# Interface mutations in an antibody Fv against a DUF3906 family protein

The target is a DUF3906 family protein from Bacillaceae: MYYVYFETEPRLLHEGTKYNVEVPTRELQDQIANELEKYGEVFNVQKLDAPVDQFPVLTKETYKRNI

The starting Fv, with heavy (HC) and light (LC) chains each numbered sequentially: VH: QVQLVQSGAEVKKPGSSVKVSCKASGGTFGDNPVSWVRQAPGQGLEWMGWIIPKSGITNYAQKFQGRVIITADESSNTAYMELNSLKSEDTAVYYCAKGEDFEFYGVTINQFGQFAIWGQGTMVTVSS VL: DIVLTQTPLSLPVSLGDQASISCRSSQSLLSKYSKSRLHWYLQKPGQSPKLLIYKVSFRFSGVPDRFSGSGSGTDFTLKISRVEAEDLGVYFCSQLSDDYTVTFGAGTKLELK

A model of the two together, with the target as the first chain:
Amino acid sequence: MYYVYFETEPRLLHEGTKYNVEVPTRELQDQIANELEKYGEVFNVQKLDAPVDQFPVLTKETYKRNI
Amino acid sequence: QVQLVQSGAEVKKPGSSVKVSCKASGGTFGDNPVSWVRQAPGQGLEWMGWIIPKSGITNYAQKFQGRVIITADESSNTAYMELNSLKSEDTAVYYCAKGEDFEFYGVTINQFGQFAIWGQGTMVTVSS
Amino acid sequence: DIVLTQTPLSLPVSLGDQASISCRSSQSLLSKYSKSRLHWYLQKPGQSPKLLIYKVSFRFSGVPDRFSGSGSGTDFTLKISRVEAEDLGVYFCSQLSDDYTVTFGAGTKLELK
Repeated sequence: MYYVYFETEPRLLHEGTKYNVEVPTRELQDQIANELEKYGEVFNVQKLDAPVDQFPVLTKETYKRNI
Repeated sequence: QVQLVQSGAEVKKPGSSVKVSCKASGGTFGDNPVSWVRQAPGQGLEWMGWIIPKSGITNYAQKFQGRVIITADESSNTAYMELNSLKSEDTAVYYCAKGEDFEFYGVTINQFGQFAIWGQGTMVTVSS
Repeated sequence: DIVLTQTPLSLPVSLGDQASISCRSSQSLLSKYSKSRLHWYLQKPGQSPKLLIYKVSFRFSGVPDRFSGSGSGTDFTLKISRVEAEDLGVYFCSQLSDDYTVTFGAGTKLELK
């Protein structure tokens, strides 16, 4: 598995600051990192081989299942 | 896509009040603040304040503090701006505007302060 | 309050010209997190303003790549590489302060010579 780490600016109602995205391929890792770079509110985007342990790990399948 | 639909034009006398509505259609306001911005004829844009509809938290421009009341009714997806003690210089088009929220793997990325979505505007004329 | 000063107030052009519009803030808009919260709008006659560029240099969805934004600190610029008729109107810069207040520049009217 591959990971994209990113940070978001603090918001009045939102306290998500640091996250990992888990993806199965390096191609998806590149795509997700490039997409995140387009959001001006997102910073410190990094492509990693392991998640940063203390922060949430996000997956597209888990999110889709909850909607 | 979310659209903001405002109430119709109003003609008011000096000293009266006006209350303009802004309804979210095709979605909800989300967690993003709804701002009110006015534009006098031939003039620039002037920010009046914002509200976070879910919490009712407001922030007003200092110029309008004490004269403007911004409220929201979450059940009807409608925000309101009330301006009191009207003067002729309050003649303007009044807009509601908001940024977009993007959901990214369950994380909300708020685009706060950049107004991607605008209402059609409401003309308020203050004359004797 | 942060004052945004736009120059010029009127910019006469011919179609196909390059255009450059300046926005200068009374205080630094540097952010320790990301790009400055400085945005650009176009308002065509009889229409609501439309977002063009946000956070200095990010083009909003559907905005042609002939529009670009740049700058940092107190000095910001919107550039149009080749002006088209649909680009005519009034351009506004705006900012969101650290205390979550918004101000706008006075506007720059892009018009035909």

All structures and binding effects here are computed estimates that only experiments could confirm.

## CDR-H3 and CDR-L1

The first variant changes HC glycine 106, which grazes target Tyr63, to asparagine. In predicted binding, this is neither a gain nor a loss relative to the reference, the best design so far. The asparagine only brushes target Thr62, and HC Val107 loses target Leu58. The starting design remains the reference.

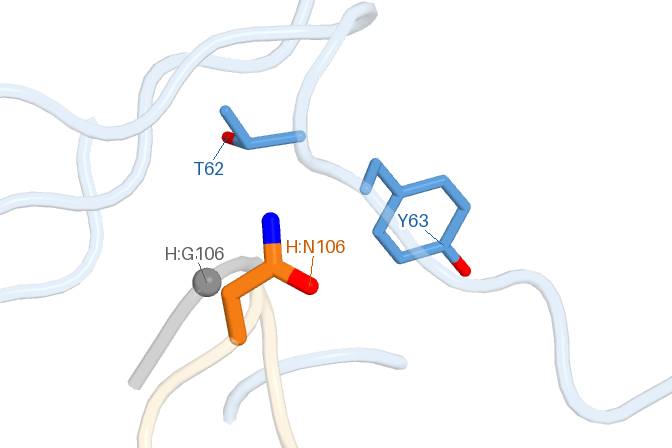
HC glycine 106 to asparagine near target Thr62 and Tyr63, with the old residue gray, the new orange and the target blue. Only one of the repeated predictions is pictured each time, with dashes for its possible hydrogen bonds; the text goes by what most predictions agree on, which may be fewer bonds.

Next, HC tyrosine 105 to lysine, glycine 106 to serine and glutamine 111 to phenylalanine are examined with LC serine 31 to phenylalanine. HC Tyr105 lies against target Val21, Ile32, Leu58, Thr59 and Lys60; the others make marginal contact at most. Predicted binding is diminished. No reliable pose emerges, so the cause is unresolved.

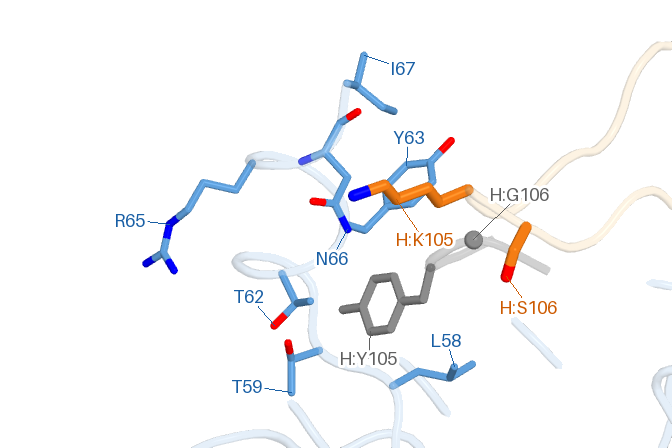
HC tyrosine 105 to lysine and glycine 106 to serine, overlaid on the earlier pose near target Leu58, Thr59 and Tyr63.

LC tyrosine 33, resting on target Glu9, Pro10 and Phe43, becomes asparagine. Relative to the reference, this seems to leave modelled complex formation unaffected, and it is set aside. The pose shifts and packing on target Leu12 is reduced, perhaps offset by new bonds from LC Arg37 to target Glu41 and LC Tyr100 to target Glu9.

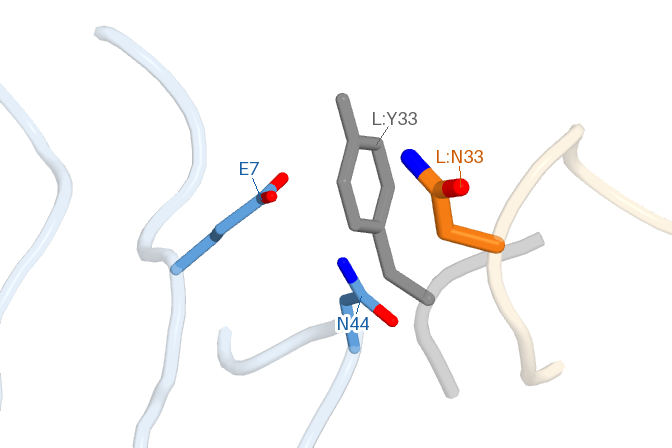
LC tyrosine 33 to asparagine near target Glu7 and Asn44, with the old binder overlaid on the new pose.

HC asparagine 110, which contacts target Arg11, becomes proline. In predicted binding, this is an improvement, and the variant becomes the reference. Proline meets target Leu13 in a shifted pose, where LC Lys32 replaces LC Arg37 in pairing with target Glu9. Its ring may hold the loop in a suitable shape.

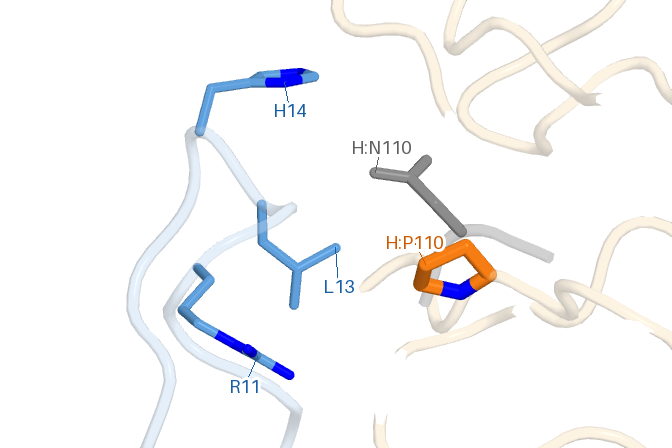
HC asparagine 110 to proline near target Arg11, Leu13 and His14.

## CDR-H3 and the surrounding loops

HC isoleucine 52 to valine, phenylalanine 102 to glutamine and glutamine 111 to asparagine are examined with LC tyrosine 33 to asparagine. On the target, the old residues respectively touch Leu12; Tyr39 and Gly40; the Tyr39 backbone; and Glu41 through Phe43. Predicted binding is enhanced, and all four mutations carry forward. HC Gln102 hydrogen-bonds to the backbone of target Gly40, and HC Pro110 gains a backbone bond with target Glu41. Satisfying this loop's polar backbone may help, though no mutation can be credited alone.

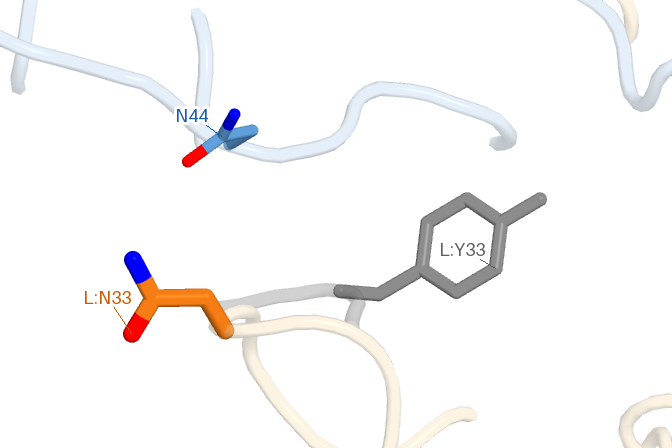
LC tyrosine 33 to asparagine near target Asn44, with the old binder overlaid on the new pose.

Another variant combines HC tyrosine 105 to histidine, proline 110 to isoleucine and asparagine 111 to aspartate with LC leucine 96 to methionine. The tyrosine covers the target's Val21, Ile32 and Leu58 patch, the proline contacts target Glu9 and Glu41, and the others skim the surface. The combination seems to strongly disfavor modelled complex formation. Histidine moves to target Glu61 and Thr62, isoleucine meets target Leu13, and hydrogen bonds to the target's Gly40 and Glu41 backbone disappear. These losses may act together.

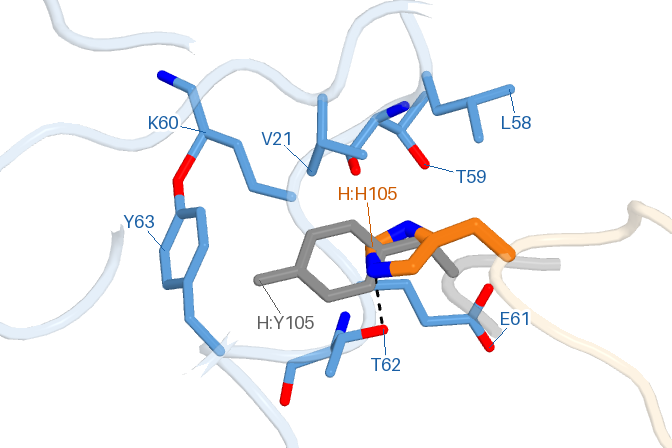
HC tyrosine 105 to histidine near target Val21, Leu58, Glu61 and Thr62.

HC glutamate 103 to aspartate, phenylalanine 104 to proline and tyrosine 105 to arginine accompany LC serine 34 to lysine. HC Phe104 contacts target Phe6, Val21, Ile32, Leu36 and Tyr39, adjoining the tyrosine's patch, while the glutamate and serine hardly engage. In predicted binding, this is a large step backward. There is no dependable pose, but removing both aromatic rings from a hydrophobic surface is a plausible cause.

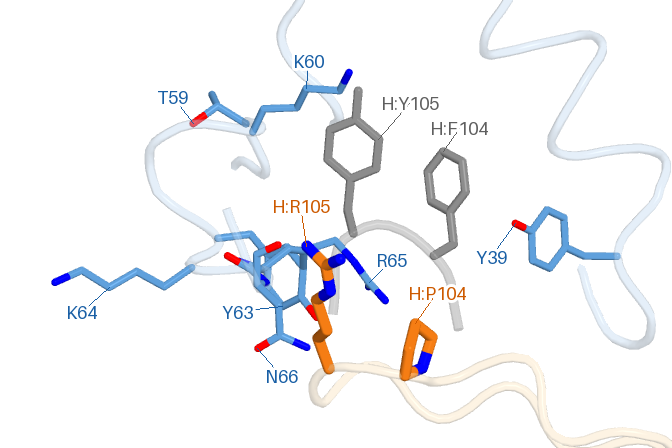
HC tyrosine 105 to arginine and phenylalanine 104 to proline, overlaid on the earlier pose near target Tyr39, Lys60 and Tyr63.

HC phenylalanine 112 to arginine is examined at a contact with target Glu41. Predicted binding is unaffected, and phenylalanine stays. Arginine forms a salt bridge with that glutamate and bonds to the backbone of target Pro10. However, LC Arg37 loses its own bridge to target Glu41, suggesting an exchange of partners with little net benefit.

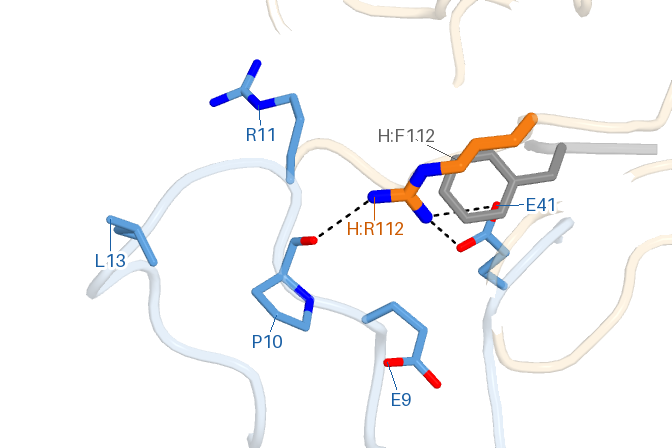
HC phenylalanine 112 to arginine near target Pro10, Arg11 and Glu41.

HC valine 107, seated against target Tyr19 and Leu58, becomes tyrosine. Relative to the reference, this seems to disfavor modelled complex formation. Tyrosine keeps both contacts and reaches target Glu15 and Asn66, but LC Lys55 loses its hydrogen bond to target Gly40. The added bulk may disturb the fit elsewhere.

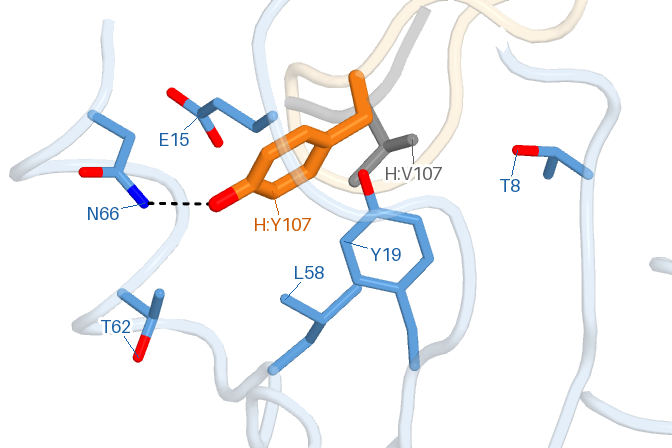
HC valine 107 to tyrosine near target Glu15, Tyr19, Leu58 and Asn66.

HC glutamine 102 to histidine and glutamine 114 to glutamate come with LC serine 34 to glycine and serine 57 to aspartate. Among the old residues, only HC Gln102 makes substantial contact, with target Tyr39 and Gly40. In predicted binding, the set is a step backward. Histidine retains target Tyr39 but lacks the backbone hydrogen bond, and LC Phe58 loses target Glu37. Either loss, or the added negative charge, could contribute.

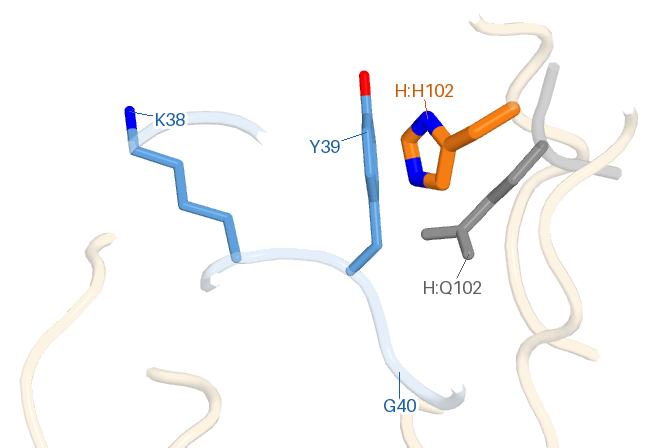
HC glutamine 102 to histidine near target Lys38, Tyr39 and Gly40.

## The tip of CDR-H3

Here HC threonine 108 to proline is examined, at a position without stable target contact. Predicted binding is unaffected, and threonine stays. Proline makes no lasting contact either, which probably explains the tolerance.

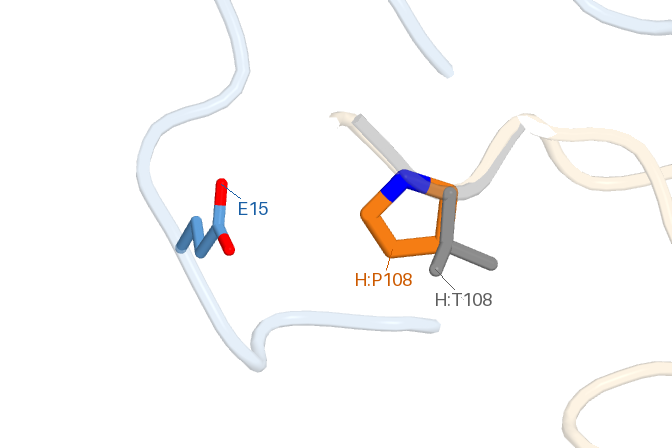
HC threonine 108 to proline near target Glu15.

HC tyrosine 105 to glycine removes the ring lying on target Val21, Ile32 and Leu58 through Lys60. This seems to favor modelled complex formation, and the variant becomes the reference. The backbones of HC Gly105 and Glu103 now hydrogen-bond to target Asn66, which HC Phe104 also contacts. Removing the side chain probably lets the main chain approach this asparagine.

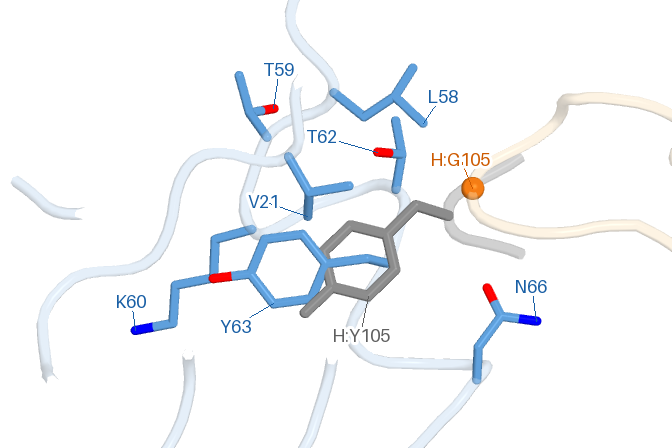
HC tyrosine 105 to glycine near target Val21, Leu58 and Asn66.

HC glycine 105, with its backbone bond to target Asn66, next becomes phenylalanine. In predicted binding, this is a step backward. The ring recovers much of the former tyrosine's packing, but the backbone bonds to target Asn66 vanish. Close backbone approach appears more valuable here than hydrophobic coverage.

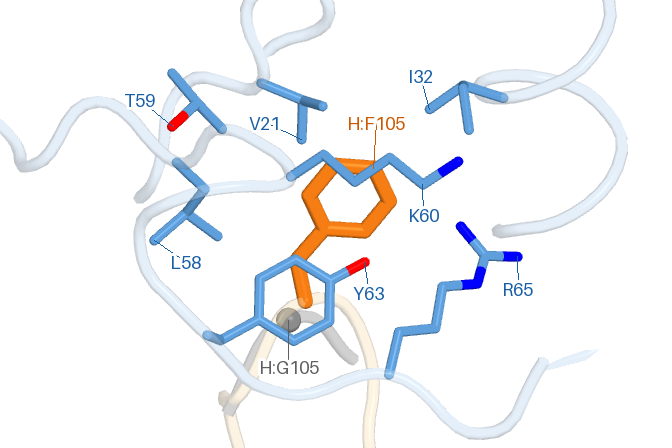
HC glycine 105 to phenylalanine near target Val21, Ile32, Leu58 and Tyr63.

## The LC loops and the base of CDR-H3

LC tyrosine 100 to methionine is examined where the tyrosine hydrogen-bonds to target Glu9 and Glu41 and leans on target Arg11. Predicted binding is greatly diminished. Methionine keeps only packing against target Glu9, and CDR-H3 contacts with target Asn66 are also lost. The acidic pair probably needs the hydroxyl donor that methionine lacks.

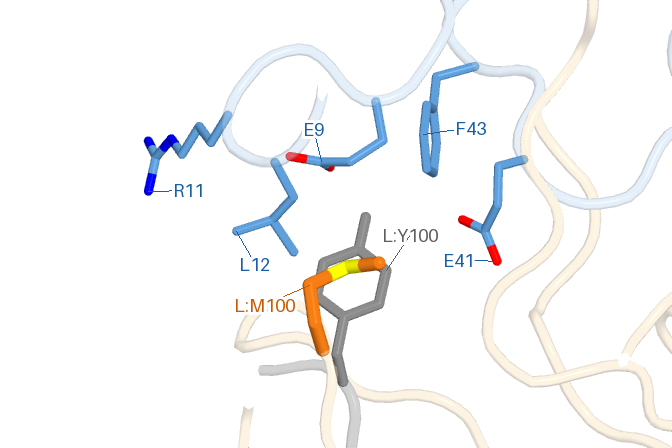
LC tyrosine 100 to methionine near target Glu9, Arg11 and Glu41.

LC phenylalanine 58, lying against target Glu37 and Lys38, becomes serine. This seems to leave modelled complex formation unaffected, and the reference stands. Serine only grazes target Lys38, suggesting that the ring's packing on these charged residues adds little.

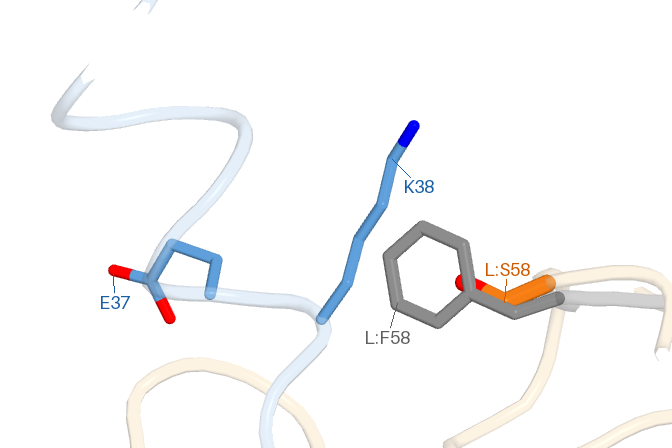
LC phenylalanine 58 to serine near target Glu37 and Lys38.

HC glutamine 114, which scarcely reaches target Gly40, becomes tyrosine. In predicted binding, this is an improvement, and it carries forward. Tyrosine settles against target Gly40, where the absence of a side chain probably leaves the backbone accessible to a flat ring.

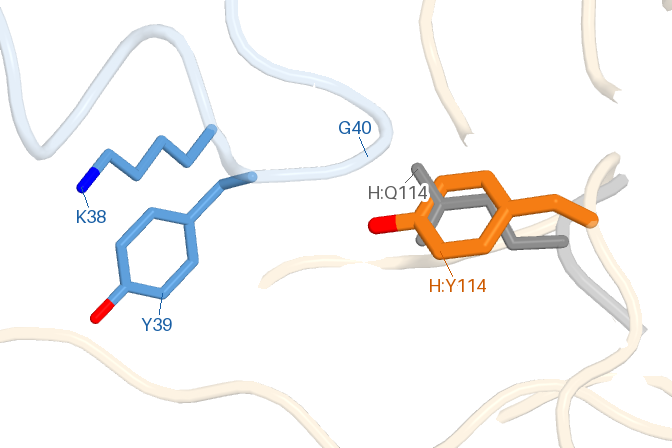
HC glutamine 114 to tyrosine near target Lys38, Tyr39 and Gly40.

LC leucine 96 to arginine is examined at a glancing contact with target Glu41. Predicted binding is diminished. Arginine forms salt bridges with target Glu9 and Glu41, but HC Pro110 and Phe112 lose their hold on the latter. The new charge pairs apparently fail to repay the displaced packing and backbone bond.

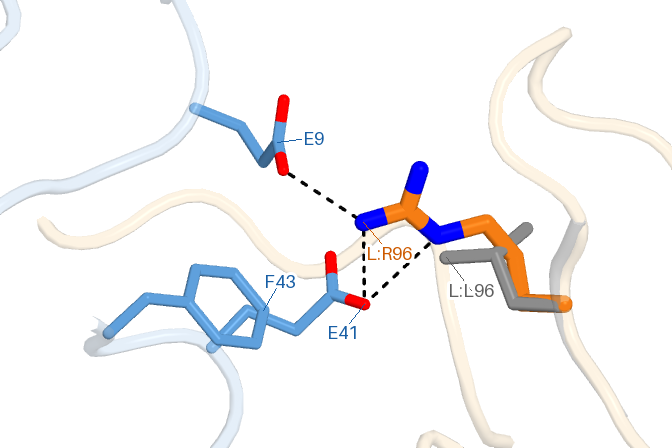
LC leucine 96 to arginine near target Glu9, Glu41 and Phe43, with the old binder overlaid on the new pose.

LC aspartate 98, which has no persistent target contact, becomes isoleucine. Relative to the reference, this seems to strongly disfavor modelled complex formation. Isoleucine merely brushes target Arg11, and the contacts do not explain the loss.

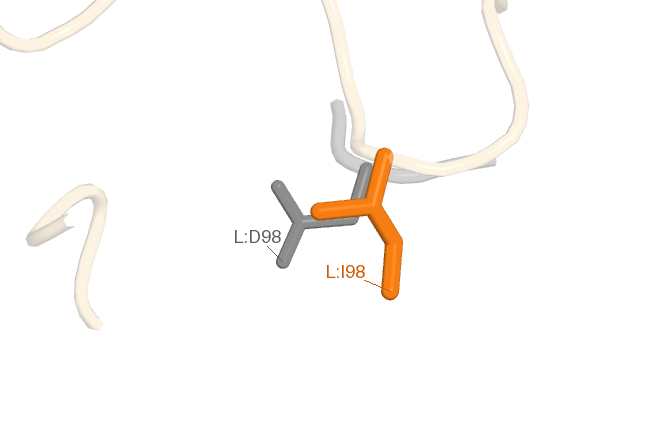
LC aspartate 98 to isoleucine, with no target residue close enough to show.

## The whole interface

The best design is the variant that introduces HC tyrosine 114. It also carries HC Val52, Gln102, Gly105, Pro110 and Asn111 and LC Asn33. Its predicted binding is far better than that of the starting design, and its interface is modelled with confidence.

Its sequence is: VH: QVQLVQSGAEVKKPGSSVKVSCKASGGTFGDNPVSWVRQAPGQGLEWMGWIVPKSGITNYAQKFQGRVIITADESSNTAYMELNSLKSEDTAVYYCAKGEDQEFGGVTIPNFGYFAIWGQGTMVTVSS VL: DIVLTQTPLSLPVSLGDQASISCRSSQSLLSKNSKSRLHWYLQKPGQSPKLLIYKVSFRFSGVPDRFSGSGSGTDFTLKISRVEAEDLGVYFCSQLSDDYTVTFGAGTKLELK

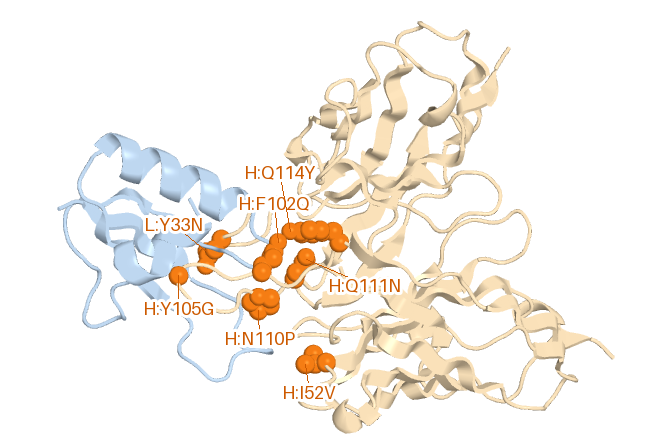
The final complex, with the target pale blue, the binder pale orange and side chains that differ from the start as orange spheres.

The predictions favor an interface carried mainly by CDR-H3. Aromatic HC Phe104 covers the hydrophobic surface around target Val21, Ile32 and Leu36, compact HC Val107 meets target Tyr19 and Leu58, and HC Ile109 lies against target Tyr39 and Val42. Glycine at HC 105 appears to let the backbone reach target Asn66.

Around target Tyr39 through Glu41, the models favor proline at HC 110, a flat ring at HC 114, and hydrogen bonds to the target backbone, as supplied by HC Gln102 and LC Lys55. Target Glu9 and Glu41 are well served by an aromatic hydrogen-bond donor at LC 100.

The predictions argue against aromatic bulk at HC 105 or 107, methionine at LC 100, and isoleucine in place of LC Asp98, despite that aspartate's lack of steady contact. Arginines added beside target Glu41 displace existing interactions and bring no predicted gain, so each new contact is best weighed against those it removes.